# Minibinder design against a bacterial dinitrogenase iron-molybdenum cofactor biosynthesis domain-containing protein

Target sequence: MNSKNRSPHIKHASWGRLEIDGKAEPYKDAKLFPGGSRDWNWRETGTSHNPGIQISDVQELLDHGATIVVLSRGMAECLQVPRETLDFLKKRQITAHVLPTKEAVALYNKLSETEPVGGLFHTTC

Starting binder sequence: GEEEEEEFDEEEEEAIVRSFYEILKEDGFAYSVEEFLKRFPNANFSEKMKEIYQKALDLYKKENQ

The predicted pose of the binder on its target:
Amino acid sequence: MNSKNRSPHIKHASWGRLEIDGKAEPYKDAKLFPGGSRDWNWRETGTSHNPGIQISDVQELLDHGATIVVLSRGMAECLQVPRETLDFLKKRQITAHVLPTKEAVALYNKLSETEPVGGLFHTTC
Amino acid sequence: GEEEEEEFDEEEEEAIVRSFYEILKEDGFAYSVEEFLKRFPNANFSEKMKEIYQKALDLYKKENQ
Repeated sequence: MNSKNRSPHIKHASWGRLEIDGKAEPYKDAKLFPGGSRDWNWRETGTSHNPGIQISDVQELLDHGATIVVLSRGMAECLQVPRETLDFLKKRQITAHVLPTKEAVALYNKLSETEPVGGLFHTTC
Repeated sequence: GEEEEEEFDEEEEEAIVRSFYEILKEDGFAYSVEEFLKRFPNANFSEKMKEIYQKALDLYKKENQ
């Protein structure tokens, strides 16, 4: 709804820890989107490392106005991204970047300066 | 430089071991390094990460055999 709100900036990322500018508490897994962030709780959607990130995981990013999404695969790249999730995003003309977590953080931060970017961040395996 | 790799101090390494142990516990499989990399295509393990994973595998086997 508030498409003019900036996507929050990631201050720091390390194993098991994601620190967001303006938030006192770090995340382990996080959804970031234009206007906010929250815990990414895999039990809400039934997500696991394999088969990976579900359509329902990315839907909230789109609901908050993201037109570009950055999907992190974990620090060791163990988190999968199923083809159907990528196809769903492509059908909706959403650009998706699938990257290891540290590269995902870097790209997300760069895009967040000028774009309504969303991101899913997994900071462990 | 740009090649600065984070090193894992002892606490970080233990956390990584526990993260891998959790995957093994939930899957109920004692994947070898090779089996793990086959089941998780495109997983990218440095030699250091393989050593850490092996510690998790050894711990899992010890506790669950």

Nothing was measured in the lab: the structures were computed, and each effect was judged from how the predicted interface was rated.

## The surface around target Trp15, Cys78 and Cys125

The first design made the change Ile16→Trp in the binder's first helix, where isoleucine lay against target Trp15. It underperformed in silico, and the starting sequence remained the working design. No reliable binding pose emerged, possibly because a rigid indole was too large for the space beside the target's own tryptophan.

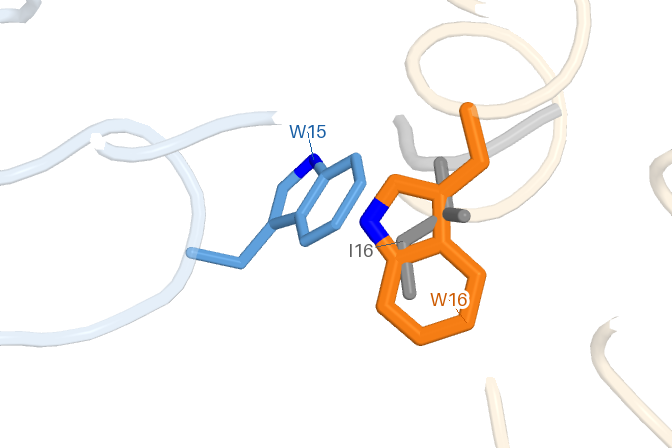
Ile16→Trp beside target Trp15, with the old side chain in gray, the new one in orange and the target in blue. Only one of the repeated predictions is pictured each time, with dashes for its possible hydrogen bonds; a bond that most other predictions lack is treated as absent in the text.

Ala43→Met lengthened a binder loop residue that rested on target Cys78. Predicted binding was about the same, and the change was not kept. Methionine reached target Glu77 as well as Cys78. Elsewhere, binder Ile23 gained contact with Cys78 as Phe45 lost it, and binder Glu26 met target Ser48 and His49, a rearrangement with no evident net benefit.

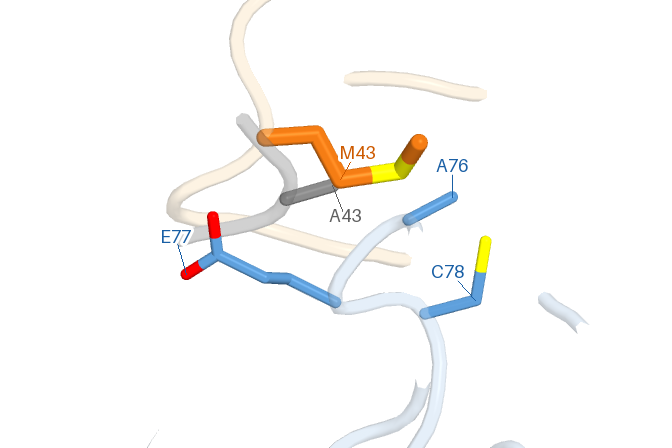
Ala43→Met with target Ala76, Glu77 and Cys78.

Phe20→Trp enlarged the first-helix ring that sat against target Cys125. The calculation disfavored it. The binder could no longer be placed with confidence, which suggests that this site had too little room for a fused double ring.

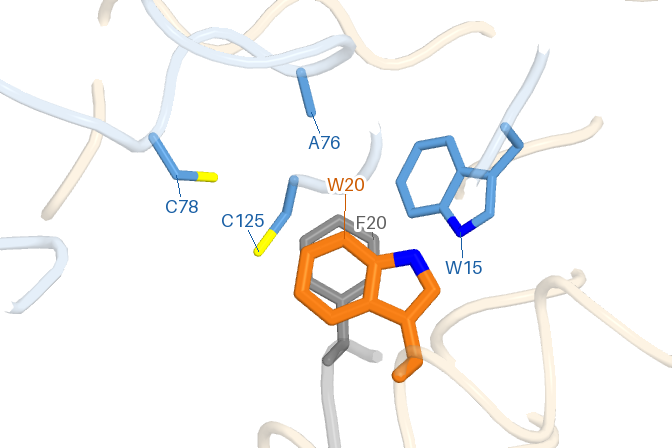
Phe20→Trp among target Trp15, Ala76, Cys78 and Cys125.

The next design combined Glu6→His/Ala15→Leu/Phe20→His/Ala43→Met. Glu6 had no stable target contact, Ala15 grazed target Trp15, and Phe20 and Ala43 touched target Cys125 and Cys78, respectively. It came out far behind in the prediction and had no dependable pose. Since Met43 alone had been neutral, suspicion fell on the other changes, perhaps the more polar ring at position 20.

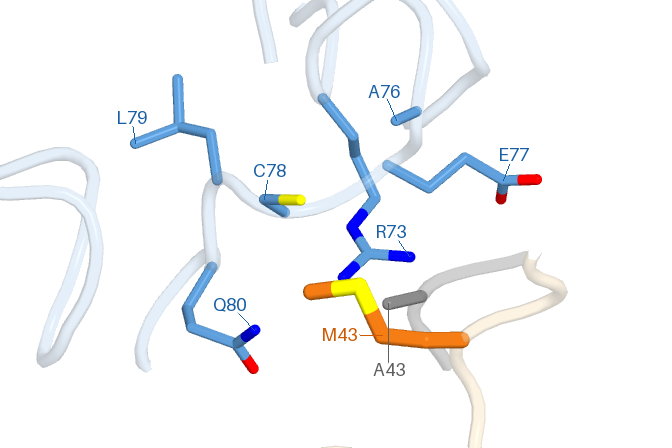
Ala43→Met overlaid on the earlier pose, near target Arg73 and Ala76 through Gln80.

Ala15→Ile put a branched hydrophobic side chain on the first helix, where alanine had only just reached target Trp15. Predicted binding was much stronger, and this became the working design. Isoleucine packed against the indole, probably burying surface that a methyl group left exposed. Binder Ser19 gave up its hydrogen bond and packing with Trp15 and moved against target Thr124. Binder Ile23 and Glu26 picked up target Cys78 and Ser48, respectively, while binder Phe45 left Cys78.

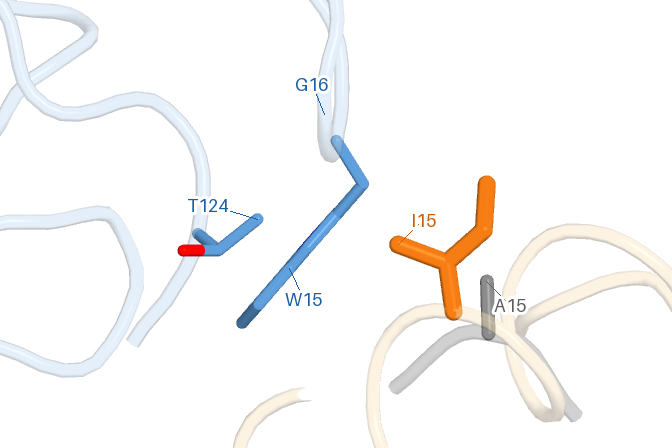
Ala15→Ile with target Trp15, Gly16 and Thr124.

Ser19→Glu placed a longer, charged side chain where serine nestled against target Thr124 and Cys125. The change was predicted to weaken binding greatly and was dropped. Glutamate formed a salt bridge with target Lys28 and a hydrogen bond to Thr124, but binder Ile15 came away from target Trp15. The new polar contacts apparently could not repay the lost packing and the cost of partly burying a charge.

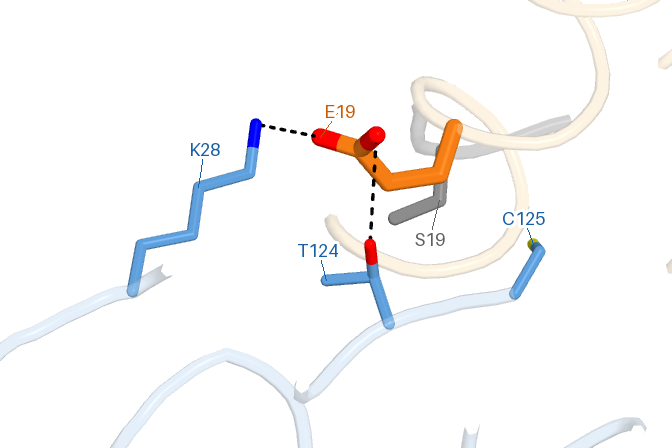
Ser19→Glu with target Lys28, Thr124 and Cys125.

## The target loops around His49 and Glu77

Phe40→Tyr added a hydroxyl to a binder loop ring lying on target His49 and Asn50. It came out ahead in the prediction and joined Ile15 in the working design. Tyrosine kept both contacts and also reached target Cys78. Binder Ser19 gained hydrogen bonds to target Thr124 and the Cys125 backbone, and binder Glu26 settled against His49, although binder Arg39 stopped packing against Asn50. Spanning two target loops may have seated the whole binder better.

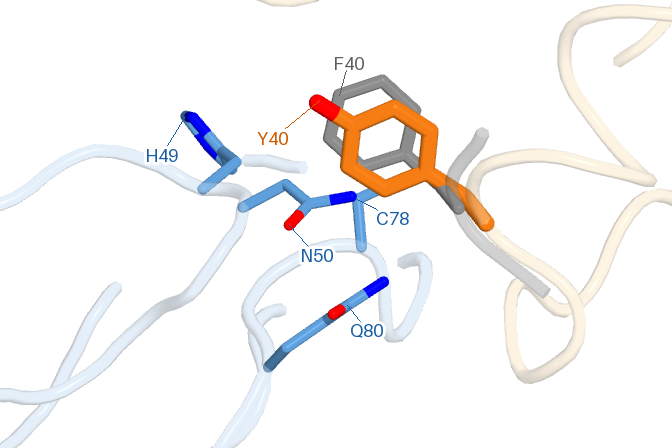
Phe40→Tyr with target His49, Asn50, Cys78 and Gln80.

Glu12→Lys/Phe20→Leu/Asn42→Tyr/Ala43→Asp altered both helix and loop. Phe20 had touched target Cys125 and Asn42 target Arg73, while Glu12 skimmed target Trp15 and Ala43 the target's Ala76 to Cys78 stretch. The calculation strongly disfavored the set and gave no trustworthy pose. The altered charges and the loss of a ring were all plausible causes, which this design could not separate.

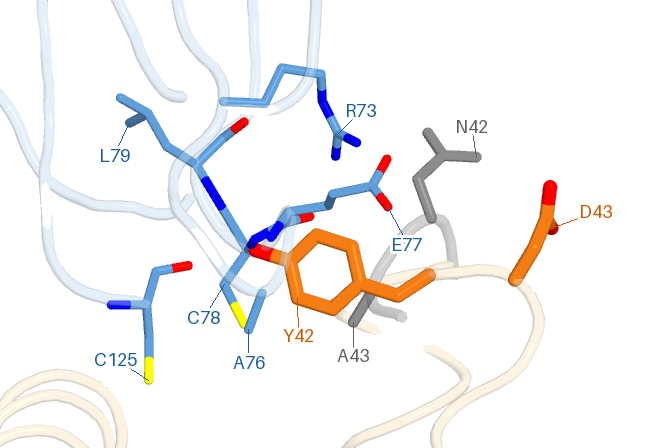
Asn42→Tyr/Ala43→Asp overlaid on the earlier pose, near target Arg73, Ala76 through Leu79, and Cys125.

Asn44→Arg changed a binder loop residue whose backbone was hydrogen-bonded to that of target Ala76. The prediction was essentially unmoved, so asparagine stayed. Arginine only brushed target Ala76 and Glu77, lacking the backbone bond and forming no salt bridge despite the nearby acid.

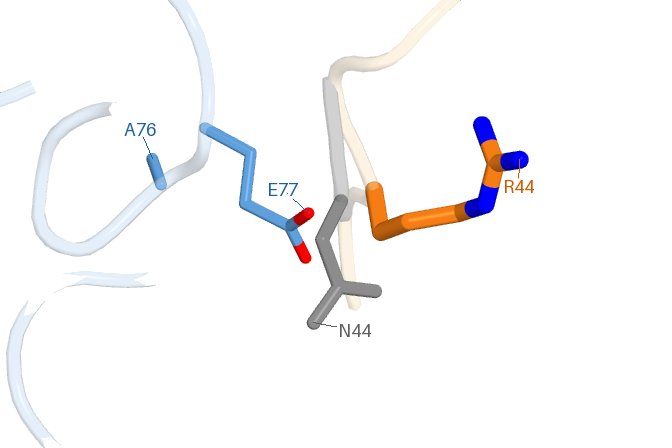
Asn44→Arg beside target Ala76 and Glu77.

In Phe8→Val/Ile16→Val/Arg39→His/Asn42→Tyr, the first two residues had lain against target Trp15, Arg39 had made a backbone hydrogen bond to target Gln80, and Asn42 had touched target Arg73. Predicted binding was weaker. Val16 and His39 preserved their contacts, but Val8 had no steady partner and Tyr42 hardly reached the target. Binder Ile15 also lost Trp15, and Ser19 lost its hydrogen bonds. Thinner hydrophobic cover over the indole was one likely contributor.

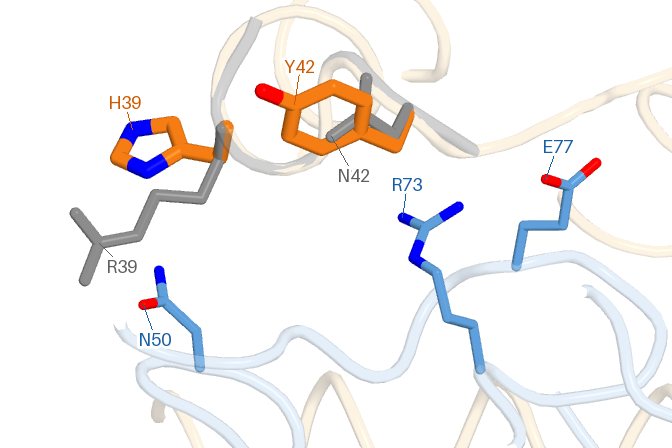
Arg39→His/Asn42→Tyr with target Asn50, Arg73 and Glu77.

Phe8→Ile/Phe20→Glu/Glu26→Gln/Tyr40→Trp replaced the rings touching target Trp15, Cys125 and the His49, Asn50 and Cys78 patch, along with a glutamate that lay on target Ser48 and hydrogen-bonded to His49. The design underperformed by a wide margin in silico. With no credible pose, the cause was uncertain, though a carboxylate in place of the hydrophobic Phe20 could have been costly.

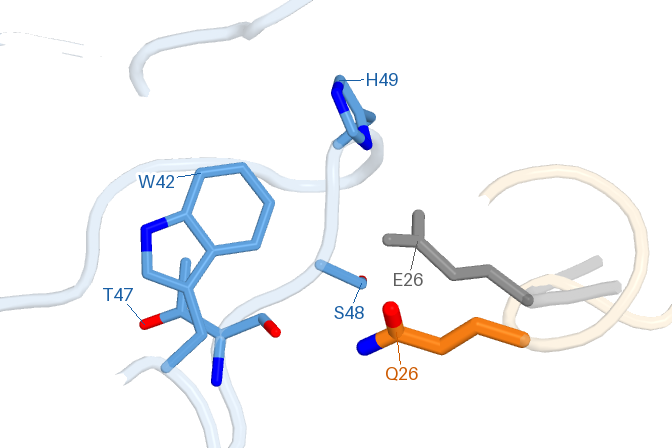
Glu26→Gln overlaid on the earlier pose, near target Trp42, Thr47, Ser48 and His49.

Ala43→Asp was then made alone, at the alanine lightly touching target Ala76, Glu77 and Cys78. Predicted binding was far weaker. The binder shifted on the target, Asp43 found no lasting contact, Ser19 lost its hydrogen bonds, and Glu26 no longer packed against target His49. Because the larger methionine had been tolerated in the starting design, charge seemed a likelier problem than size, perhaps through repulsion from Glu77.

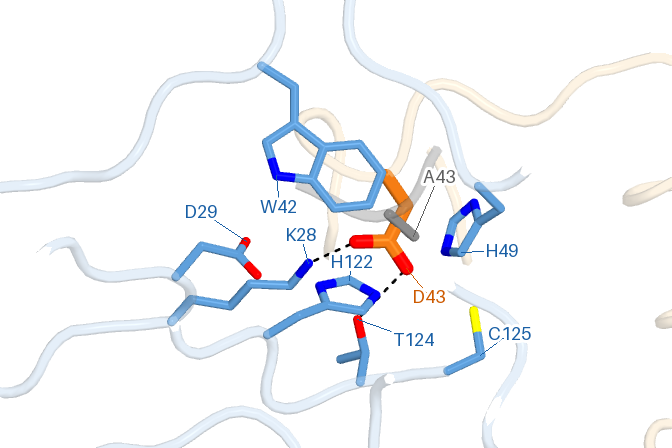
Ala43→Asp with the old binder overlaid on the new pose, showing target residues including Lys28, His49, Thr124 and Cys125.

## The rim of target Trp15 and the neighboring loops

Glu12→Asp shortened a first-helix acid at the very edge of target Trp15. The design finished level in the prediction, and Glu12 was retained. Aspartate made fuller contact with the indole while keeping the negative charge, suggesting that the acid's length mattered little.

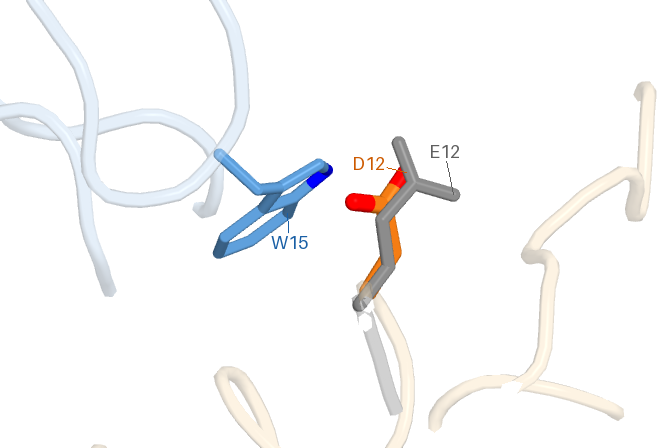
Glu12→Asp beside target Trp15.

Phe20→Ile/Tyr40→Thr/Asn42→Asp/Ala43→Tyr changed the ring on target Cys125, the ring linking target His49 and Asn50 to Cys78, the contact with target Arg73, and the alanine beside target Glu77. It fell far behind in the prediction, without a well-defined pose. Removing two aromatic side chains may have hollowed out the interface, but no single change could be blamed.

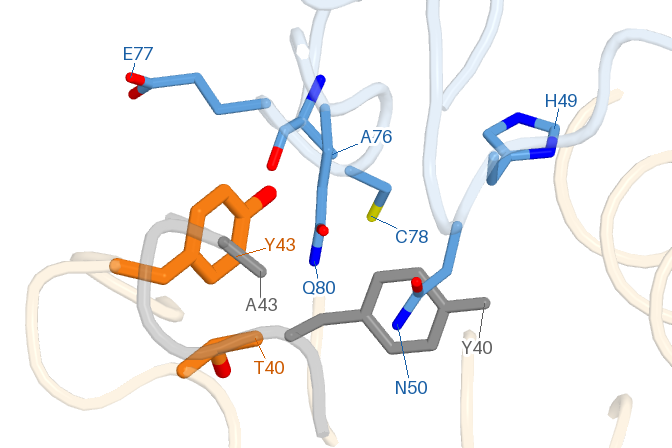
Ala43→Tyr/Tyr40→Thr overlaid on the earlier pose, near target His49, Asn50, Ala76 through Cys78, and Gln80.

Glu12→Lys, on its own, reversed the charge of the binder residue grazing target Trp15. This was predicted to weaken binding. Lysine lay against the indole, but binder Phe8 lost its contact there and Ser19 lost its hydrogen bonds to target Thr124 and Cys125. The lysine may have displaced a more useful partner of Trp15.

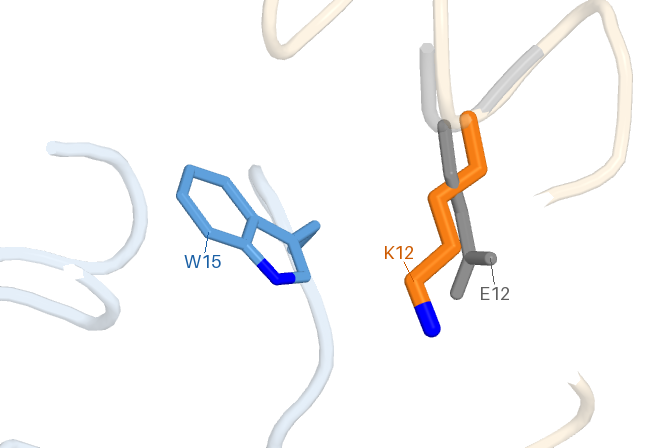
Glu12→Lys beside target Trp15.

Phe8→Leu/Ile16→Leu/Glu26→Arg/Ala43→Val reshaped two side chains on target Trp15, replaced the acid engaging target Ser48 and His49, and enlarged the alanine near target Cys78. The combination was heavily disfavored by the calculation, which could not settle on a pose. Arginine cannot accept hydrogen bonds through its side chain as glutamate does, one possible explanation among several.

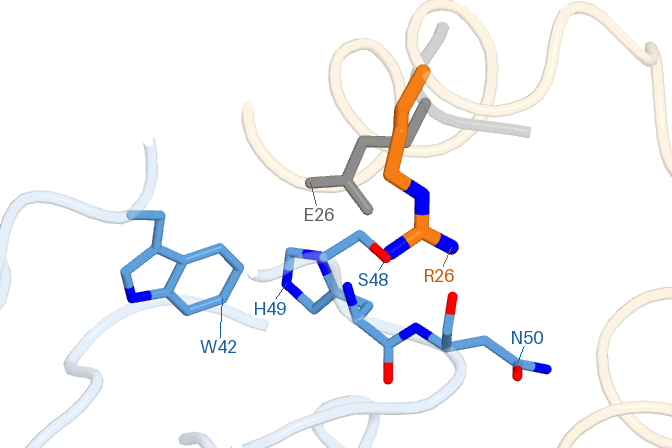
Glu26→Arg overlaid on the earlier pose, near target Trp42, Ser48, His49 and Asn50.

Glu12→Phe set an aromatic ring where the acid had made glancing contact with target Trp15. It underperformed severely in silico. Like lysine, phenylalanine packed against the indole while binder Phe8 lost that contact and Ser19 lost its hydrogen bonds. Competition with Phe8 again seemed likely, although the contacts did not explain why the penalty was larger.

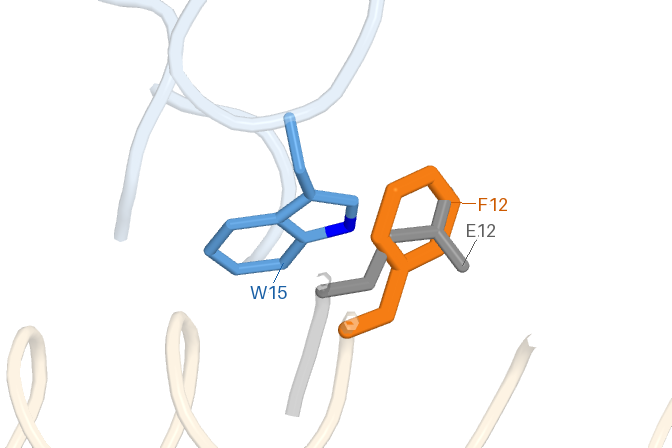
Glu12→Phe beside target Trp15.

Ile15→Leu moved the branch point of a binder side chain resting on target Trp15. The design came out behind in the prediction, so isoleucine stayed. Leucine touched both Trp15 and target Thr124, and the hydrogen bonds from binder Ser19 disappeared. By reaching toward Thr124, it may have crowded the serine out of position.

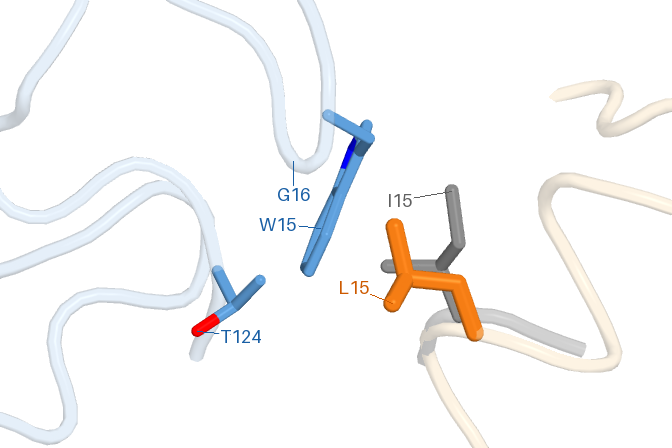
Ile15→Leu with target Trp15, Gly16 and Thr124.

Phe20→Tyr/Asn42→Lys/Asn44→Arg/Met49→Tyr changed the binder residues contacting target Cys125, Arg73, the Ala76 backbone and Trp15, respectively. It was favored by the calculation and became the working design. Tyr20 stayed on Cys125, while Lys42 only grazed target Arg73 and Glu77. Arg44 kept the backbone bond, packed against Ala76 and Glu77, and this time formed a salt bridge with Glu77. Tyr49, on the third helix, spanned Trp15 and Ala76, and binder Ala43 closed onto target Cys78. The salt bridge and the broader ring may both have helped, but Arg44 alone had been neutral, so the gain could be assigned only to the set.

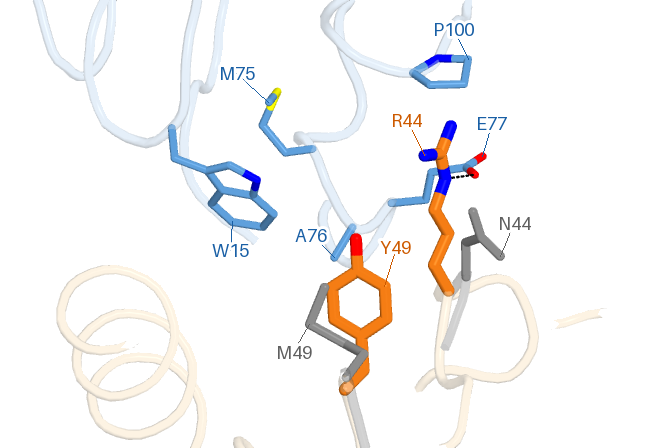
Asn44→Arg/Met49→Tyr with target Trp15, Met75, Ala76, Glu77 and Pro100.

## The whole interface

The best design carried Ala15→Ile/Phe20→Tyr/Phe40→Tyr/Asn42→Lys/Asn44→Arg/Met49→Tyr. Its predicted binding was much stronger than that of the starting design, and its interface was modelled with confidence.

Final binder sequence: GEEEEEEFDEEEEEIIVRSYYEILKEDGFAYSVEEFLKRYPKARFSEKYKEIYQKALDLYKKENQ

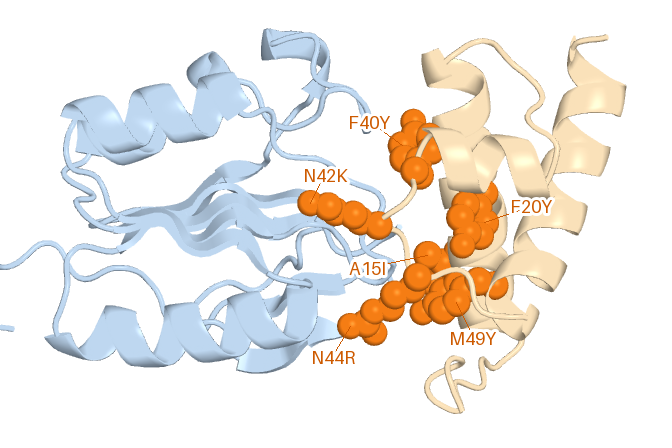
The final complex, with the target in pale blue, the binder in pale orange and the side chains that differ from the start as orange spheres.

The predictions favored a closely fitted hydrophobic cluster around target Trp15, built from binder Phe8, Ile15, Ile16 and Tyr49, with an acid at position 12 on its rim. Isoleucine at 15 gave the largest gain from a single change and was preferred to both alanine and leucine. Next to the cluster, they favored the small, polar Ser19, whose hydrogen bonds to target Thr124 and Cys125 vanished in several designs that fell behind.

Across target Cys125, His49 and Cys78, the preferred binder offered phenylalanine or tyrosine at 20 and tyrosine at 40. Its Ile23, Glu26, Phe36 and Arg39 supplied further contacts, though none was varied alone. Along target Ala76 to Cys78, it had an uncharged residue at 43 and a backbone hydrogen bond from 44, where arginine could also pair with target Glu77.

The calculation argued against tryptophan at binder positions 16 and 20, glutamate at 19, aspartate at 43, and lysine or phenylalanine at 12. It disfavored new contacts, even a salt bridge, when they came at the expense of the packing around target Trp15 or the hydrogen bonds of binder Ser19.